# Side-chain changes in a nanobody against a DUF2591 protein

The target, a DUF2591 domain-containing protein from Pseudomonadota: MKSVNTRDLVGAALDWAVAMCEGLEPTITEGRRIWIGSKRPFDPSVSWADAGPIIAREAIGIRRHAGSHLWFAMRSADMGNGQTVDWAEHTVSGGKRYGGHSYQVHKRQQRFDGHTALIAAMRCWVGTKLGPTVEVPAVLI

The starting nanobody, numbered sequentially along its chain: DVQLQASGGGSVQAGGSLRLSCVASQNVLSRFYMGWYRQVPGSQRERVALIHKGYTRYAGSVEGRFTISRDNAKNSIYLQMNNLKPEDSAVYYCRAISEHSYWGQGTQVTVSS

Folding the sequences together gives this model.
């Protein structure tokens, strides 16, 4: 087992952590893919079929930042608990700030980012259940 | 290395209670997900409860009746079993969960009608 930051989880390590949160019995194949039993792959980091039920059940909100490929996720129960900020930074180049609208700033442990919607959402769920650091099998890292 | 020793089994009438204990090697509780499993002869072992730090999860058949807990000072996890039913009769095992499975020896629980 190796300790990793939840915000750095990707691929099979993220899938394994999600399986543990769901009370499943994950196994690791030679391709470093997560299986539930001998019959079914489980890869919610890339599969909407695996992630969708979790997202719906746990009311995980997912949003893409305008003008970027970055996504963030947060549970709906946490969305009203942030501090309103009058400015939104869409691009920071040369130190300039371009304002336009207000949005809420939330605690870092409530919001999770990812390069895909599913990575962000699954990091959010793992962070909710297991906290900001998690133990994962060393072979997955 | 990883050593686990389960105890606390016995015989009890339906509706009764038992508390199982599993003593682990030093530093096992902080590094591993810990679980209680049970097995009836001729069947596969089933996970009854899971604990890691503050996270717990239960099988639906025992939820509300069983409680997993840990005591880091004693390197131990526990399974408090309340309102026991005859179908809870099994050999109970503790497990340290990683890419390798580390099992304790079983402790028998028998619930009479």
């Amino acid at each position: 087992m190796k300790s990793v930051n939840t915000r750095d989880l990707v691929g099979a390590a993220l899938d394994w952590a999600v399986a543990m949160c769901e009370g499943l019995e994950p196994t690791i194949t030679e391709g470093r893919r997560i299986w539930i039993g001998s019959k079914r792959p489980f890869d919610p980091s890339v599969s909407w079929a695996d992630a969708g039920p979790i997202i719906a059940r746990e009311a995980i909100g997912i949003r893409r930042h305008a003008g970027s490929h970055l996504w963030f996720a947060m549970r709906s129960a946490d969305m009203g608990n942030g501090q309103t900020v009058d400015w939104a930074e869409h691009t920071v180049s040369g130190g300039k700030r371009y304002g336009g609208h207000s949005y809420q700033v939330h605690k870092r442990q409530q919001r999770f980012d990812g390069h895909t919607a599913l990575i962000a959402a699954m990091r959010c769920w793992v962070g909710t259940k297991l906290g900001p650091t998690v133990e994962v099998p060393a072979v997955l890292i | 290395d990883v050593q686990l020793q389960a105890s606390g089994g016995g015989s009890v009438q339906a509706g009764g209670s038992l508390r199982l204990s599993c003593v682990a090697s030093q530093n096992v509780l902080s590094r591993f997900y810990m679980g209680w499993y049970r097995q009836v002869p001729g069947s596969q072992r089933e996970r009854v409860a899971l604990i890691h730090k503050g996270y717990t999860r239960y099988a639906g058949s025992v939820e509300g009746r069983f409680t997993i807990s840990r005591d880091n000072a004693k390197n131990s996890i526990y399974l408090q079993m309340n309102n026991l039913k005859p179908e809870d009769s099994a050999v109970y095992y503790c497990r340290a969960i990683s890419e390798h499975s580390y099992w304790g020896q079983g402790t028998q629980v028998t619930v009479s009608s």

Binding was never measured; every structure and outcome here is a computed prediction.

## L50P + R95F

L50P + R95F sharply reduced predicted binding, so the starting nanobody remained the working design. Binder Leu50 in CDR2 had rested against target Met20, and Arg95 in CDR3 had formed a salt bridge with target Glu25. The variant could not be placed reliably. Proline can distort a strand and phenylalanine has no charge, so either could have been responsible.

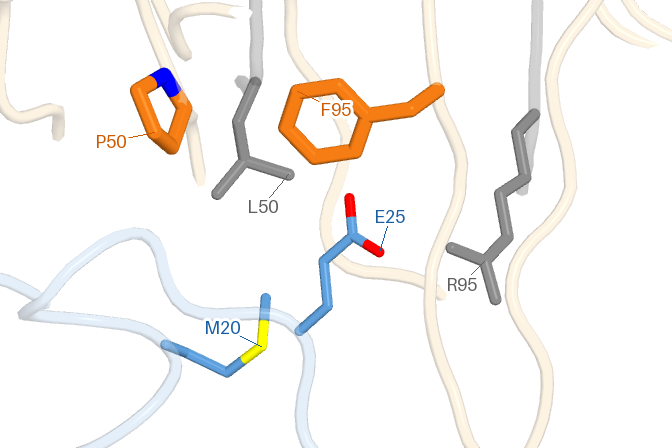
L50P + R95F near target Met20 and Glu25, with old side chains gray, new ones orange and target residues blue. These views use one predicted model apiece and draw its polar contacts as dashes; the description keeps to bonds found in a majority of the models.

## S98V

The predicted affinity class for S98V was severely compromised. Ser98 in CDR3 had lain against target Met1, and with valine no dependable complex emerged. A larger, branched side chain may have crowded the loop.

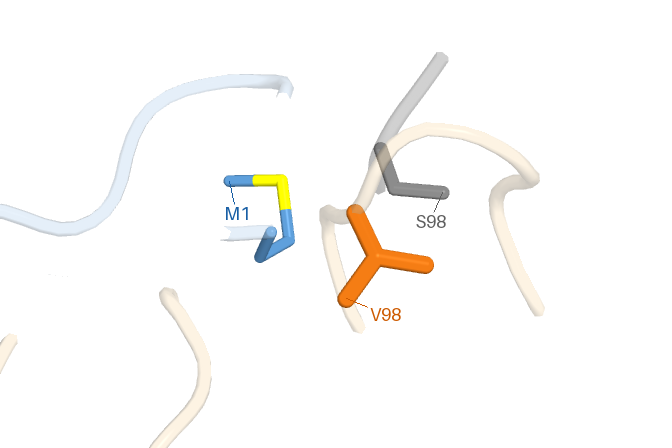
S98V beside target Met1.

## I97V

In silico, I97V lowered affinity for the target. Ile97 in CDR3 had leaned on the target's helical Met20, and the variant's placement was uncertain. Valine is one carbon shorter, which probably weakened that hydrophobic contact.

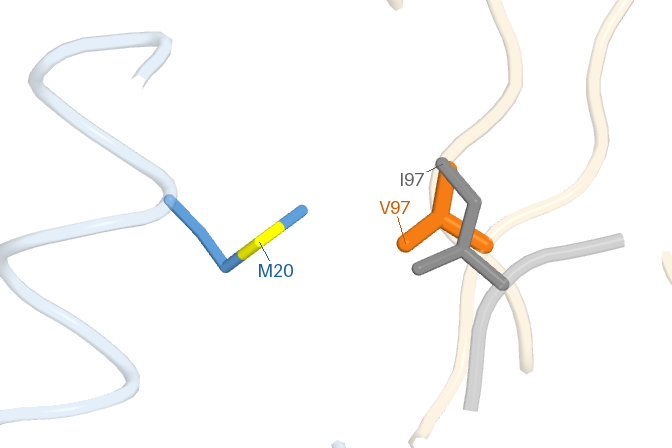
I97V beside target Met20.

## F32W + Y55R

Against the working design, F32W + Y55R was predicted to be much worse. Phe32 in CDR1 had touched target Met1. Tyr55 in CDR2 had contacted target Lys129 and Leu130 and hydrogen-bonded to the backbone of Met20 and Cys21. No convincing arrangement remained, perhaps because of tryptophan's bulk or arginine's positive charge near Lys129.

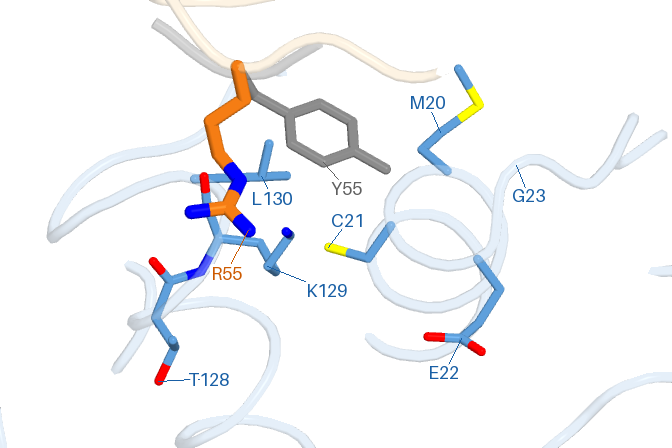
Y55R laid onto the earlier design's pose, near target Met20, Cys21, Lys129 and Leu130.

## Y55F

Y55F rendered the binder more potent in the model and became the working design. Removing the hydroxyl cost the backbone hydrogen bonds, but the ring stayed against target Lys129 and Leu130 and now nestled against Cys21. This helical patch seemed to value a nonpolar ring, possibly because the hydroxyl's bonds had not repaid the cost of shedding water.

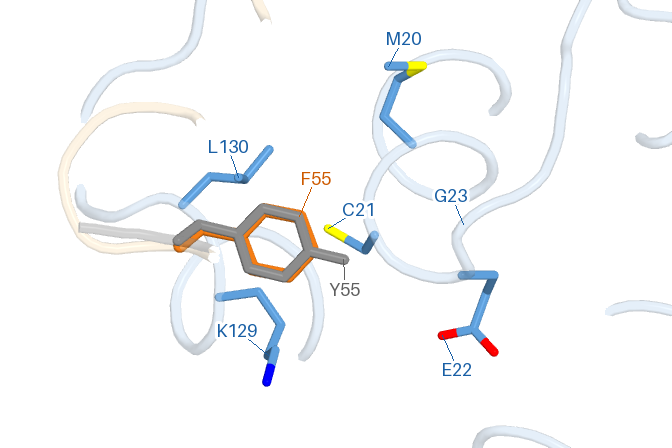
Y55F among target Met20, Cys21, Lys129 and Leu130.

## S30R + Y33F + K53S + F55W

The computed affinity of S30R + Y33F + K53S + F55W sank far below the working design's. Ser30 in CDR1 and Lys53 in CDR2 had only grazed target Glu135 and Thr133, respectively. Tyr33 in CDR1 had contacted target Met1, Trp16, Met20, Leu130 and Glu135, hydrogen-bonding to the last one's backbone. The binding geometry became unclear. Tryptophan may have overfilled Phe55's site, but no single change could be blamed.

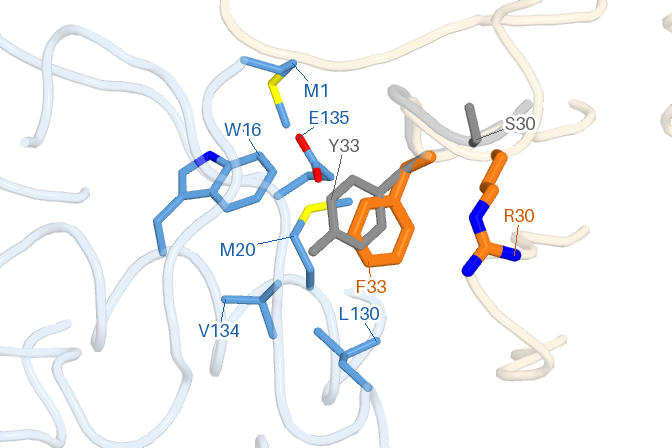
Y33F and S30R laid onto the earlier design's pose, near target Trp16, Met20, Leu130 and Glu135.

## R31I + Y33D + F55N + R57Y

R31I + Y33D + F55N + R57Y cut predicted binding steeply. Arg31 in CDR1 had brushed target Met1 and Glu135, while Arg57 in CDR2 had lain along target Glu22 and Gly23, hydrogen-bonding to the Glu22 backbone. The model settled on no clear complex. Replacing both rings at 33 and 55 with small polar groups plausibly stripped away hydrophobic contact, and Asp33 added negative charge near target Glu135.

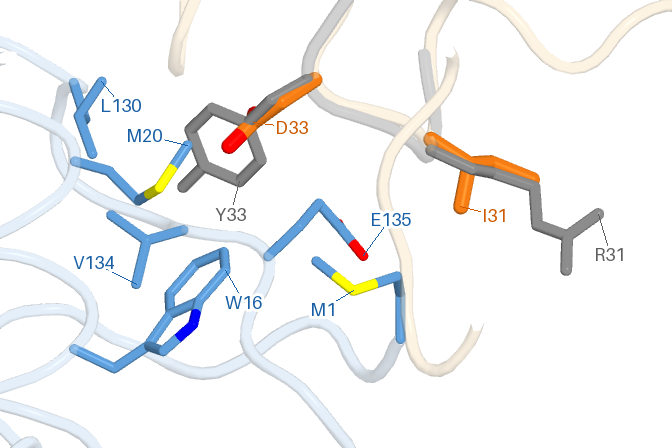
Y33D and R31I laid onto the earlier design's pose, near target Met1, Trp16, Met20 and Glu135.

## R95N

For R95N, modelled affinity was badly compromised, and the binder's position became doubtful. Asparagine is short and neutral, so it could not reproduce Arg95's salt bridge to Glu25 on a target loop. As the only change, it suggested that this charge pair anchored the interface.

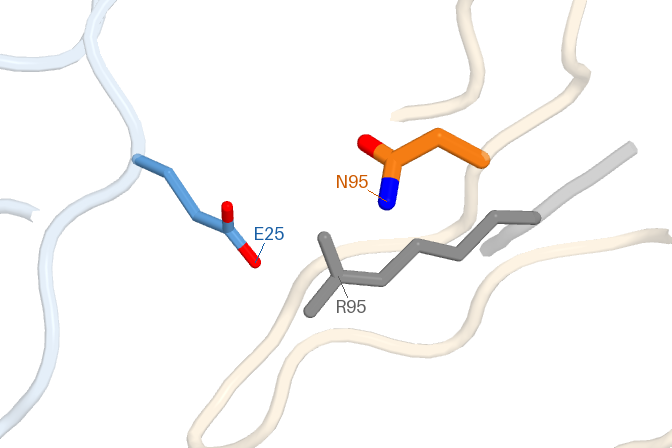
R95N beside target Glu25.

## I97E

In silico, I97E greatly lowered affinity and left no trustworthy complex. It put a carboxylate where isoleucine had met target Met20, and burying a charge against a nonpolar side chain is costly. Together with I97V, this implied that both size and hydrophobicity mattered here.

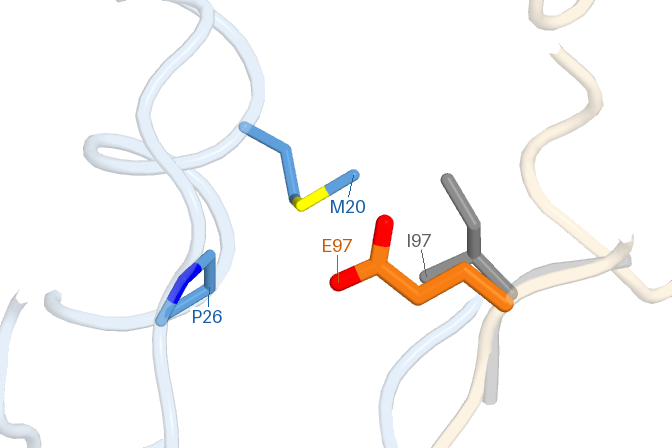
I97E near target Met20 and Pro26.

## R31K + F32Y + Y33F + E99D

R31K + F32Y + Y33F + E99D was predicted to bind better than the working design and replaced it. Lys31 still skimmed target Met1 and Glu135, and Tyr32 kept the Met1 contact. Phe33 retained target Trp16, Met20 and Leu130 but gave up Met1 and Glu135, including the hydrogen bond. In CDR3, Asp99 kept target Pro137 and added Val139, while losing Glu99's bond to the Ala138 backbone.

Each change preserved side-chain character, and the contacts did not reveal which helped. Y33F had also appeared in a rejected variant, a reminder that a group's result is no verdict on each member.

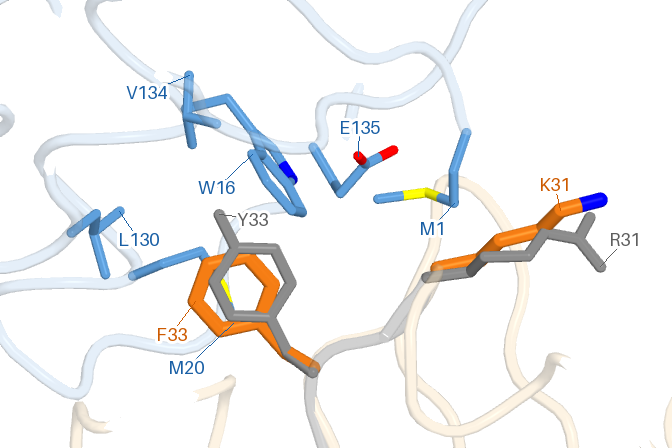
Y33F and R31K near target Met1, Trp16, Met20, Leu130 and Glu135.

## F55I + R95S

F55I + R95S rendered the binder far less potent in the model, with no well-defined binding mode. Serine could not maintain the salt bridge to target Glu25, and isoleucine replaced the flat ring against target Cys21, Lys129 and Leu130. Given R95N, losing the arginine might have sufficed, so isoleucine's own effect remained unknown.

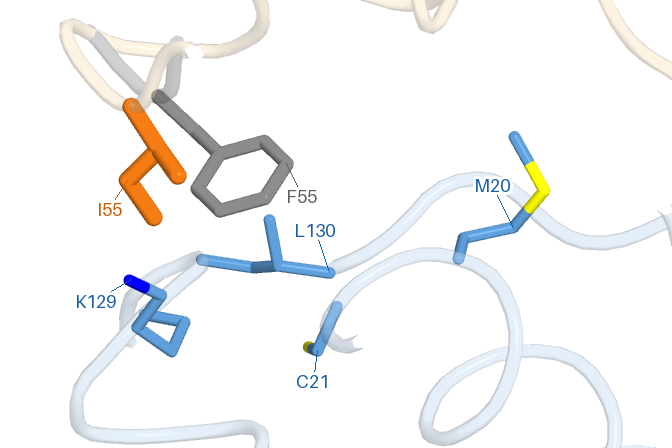
F55I among target Met20, Cys21, Lys129 and Leu130.

## H52Y + S98G

With H52Y + S98G, computed affinity rose above the working design's, and both changes were carried forward. His52 in CDR2 had contacted target Glu135. The longer Tyr52 also reached Val134 and hydrogen-bonded to the Glu135 backbone. Gly98 only lightly touched target Met1 and Pro137. Elsewhere, binder Lys53 and Asp99 gained hydrogen bonds to the backbone of target Thr133 and Ala138, respectively.

Tyrosine may have suited the target strand's exposed backbone, while glycine may have relaxed CDR3, consistent with valine's poor showing there. Neither was tested alone.

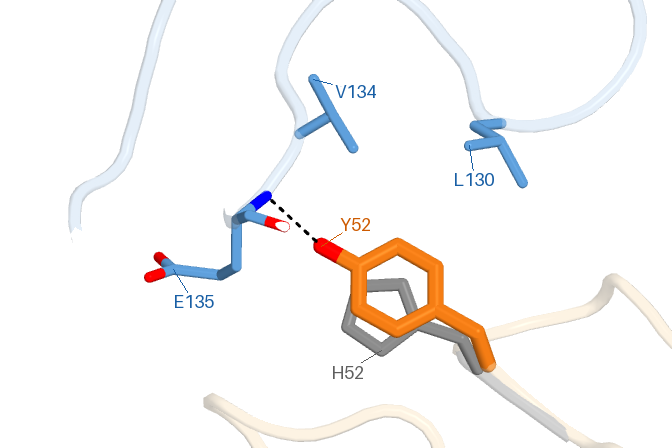
H52Y near target Leu130, Val134 and Glu135.

## F33Y + Y52D

F33Y + Y52D strongly reduced predicted binding, and the complex could not be modelled with confidence. Tyr33 returned a hydroxyl to the ring facing target Trp16, Met20 and Leu130, although earlier designs had accommodated it. Asp52 seemed the likelier culprit, since it removed the ring along target Val134 and brought a like charge toward Glu135.

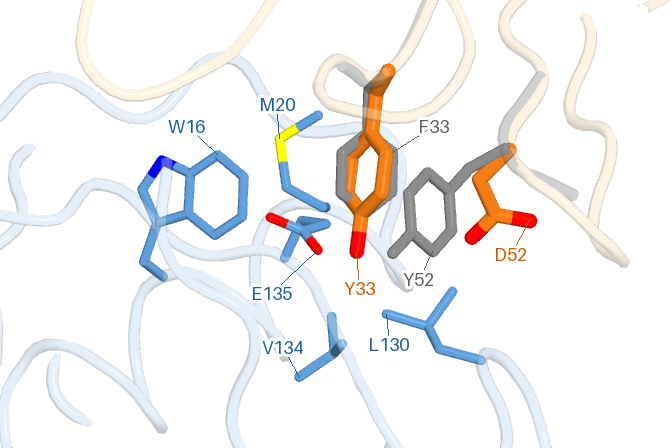
F33Y and Y52D laid onto the earlier design's pose, near target Trp16, Met20, Val134 and Glu135.

## K31G + F33S

Predicted affinity for K31G + F33S was compromised. Lys31 had by then settled against target Met1, whereas Gly31 merely skirted Met1, Trp16 and Glu135. Ser33 lost target Trp16 and Leu130 and scarcely reached Met20.

Neighbors shifted too. Binder Leu50 moved from target Met20 to Gly23, Tyr52 gained Met20, and Lys53 gained Leu130. Binder Tyr52 and Arg47 lost their backbone bonds to target Glu135 and Leu24, respectively. The rearrangement apparently did not make up for the missing side chains.

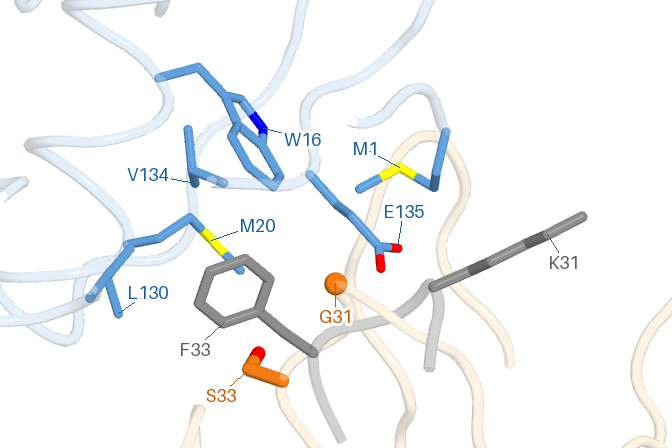
F33S and K31G near target Met1, Trp16, Met20, Leu130 and Glu135.

## Y52W + F55S

In silico, Y52W + F55S lowered affinity drastically and left the binder without a credible placement. Tryptophan lacked the hydroxyl of Tyr52, which had lain along target Val134 and Glu135, and serine was probably too small to cover target Cys21, Lys129 and Leu130. Their effects could not be separated.

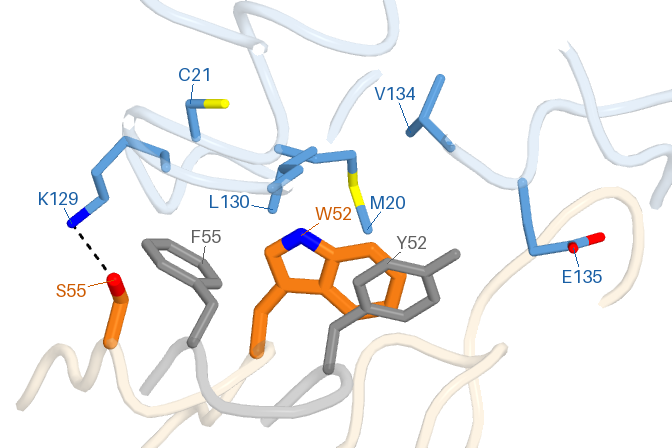
Y52W + F55S near target Cys21, Lys129, Leu130, Val134 and Glu135.

## What this target wants from a binder

The best design carried R31K + F32Y + Y33F + H52Y + Y55F + S98G + E99D. It had a confidently modelled interface and was predicted to bind far better than the starting nanobody.

Its sequence: DVQLQASGGGSVQAGGSLRLSCVASQNVLSKYFMGWYRQVPGSQRERVALIYKGFTRYAGSVEGRFTISRDNAKNSIYLQMNNLKPEDSAVYYCRAIGDHSYWGQGTQVTVSS

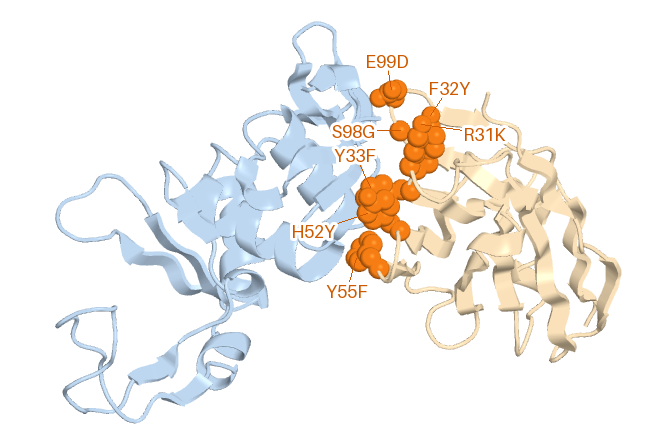
The final complex, with the target pale blue, the binder pale orange and side chains that differ from the start as orange spheres.

The predictions favored nonpolar cover for the target's helices: binder Phe33 over Trp16, Met20 and Leu130, Leu50 and Ile97 against Met20, and Phe55 against Cys21, Lys129 and Leu130. Beside that patch, they favored a long, positive side chain at binder position 95, paired with target Glu25. Framework Tyr37 and Arg47 also engaged Glu25, though neither was varied.

Around the rim, the preferred design bonded to target backbone through Tyr52, Lys53, Arg57 and Asp99, held target Met1 with Lys31 and Tyr32, and kept position 98 small.

The predictions argued against removing Arg95, shortening or charging Ile97, and putting a branched residue at 98. Small polar replacements for the rings at 33, 52 and 55 also appeared only in poorer variants, though always alongside other changes.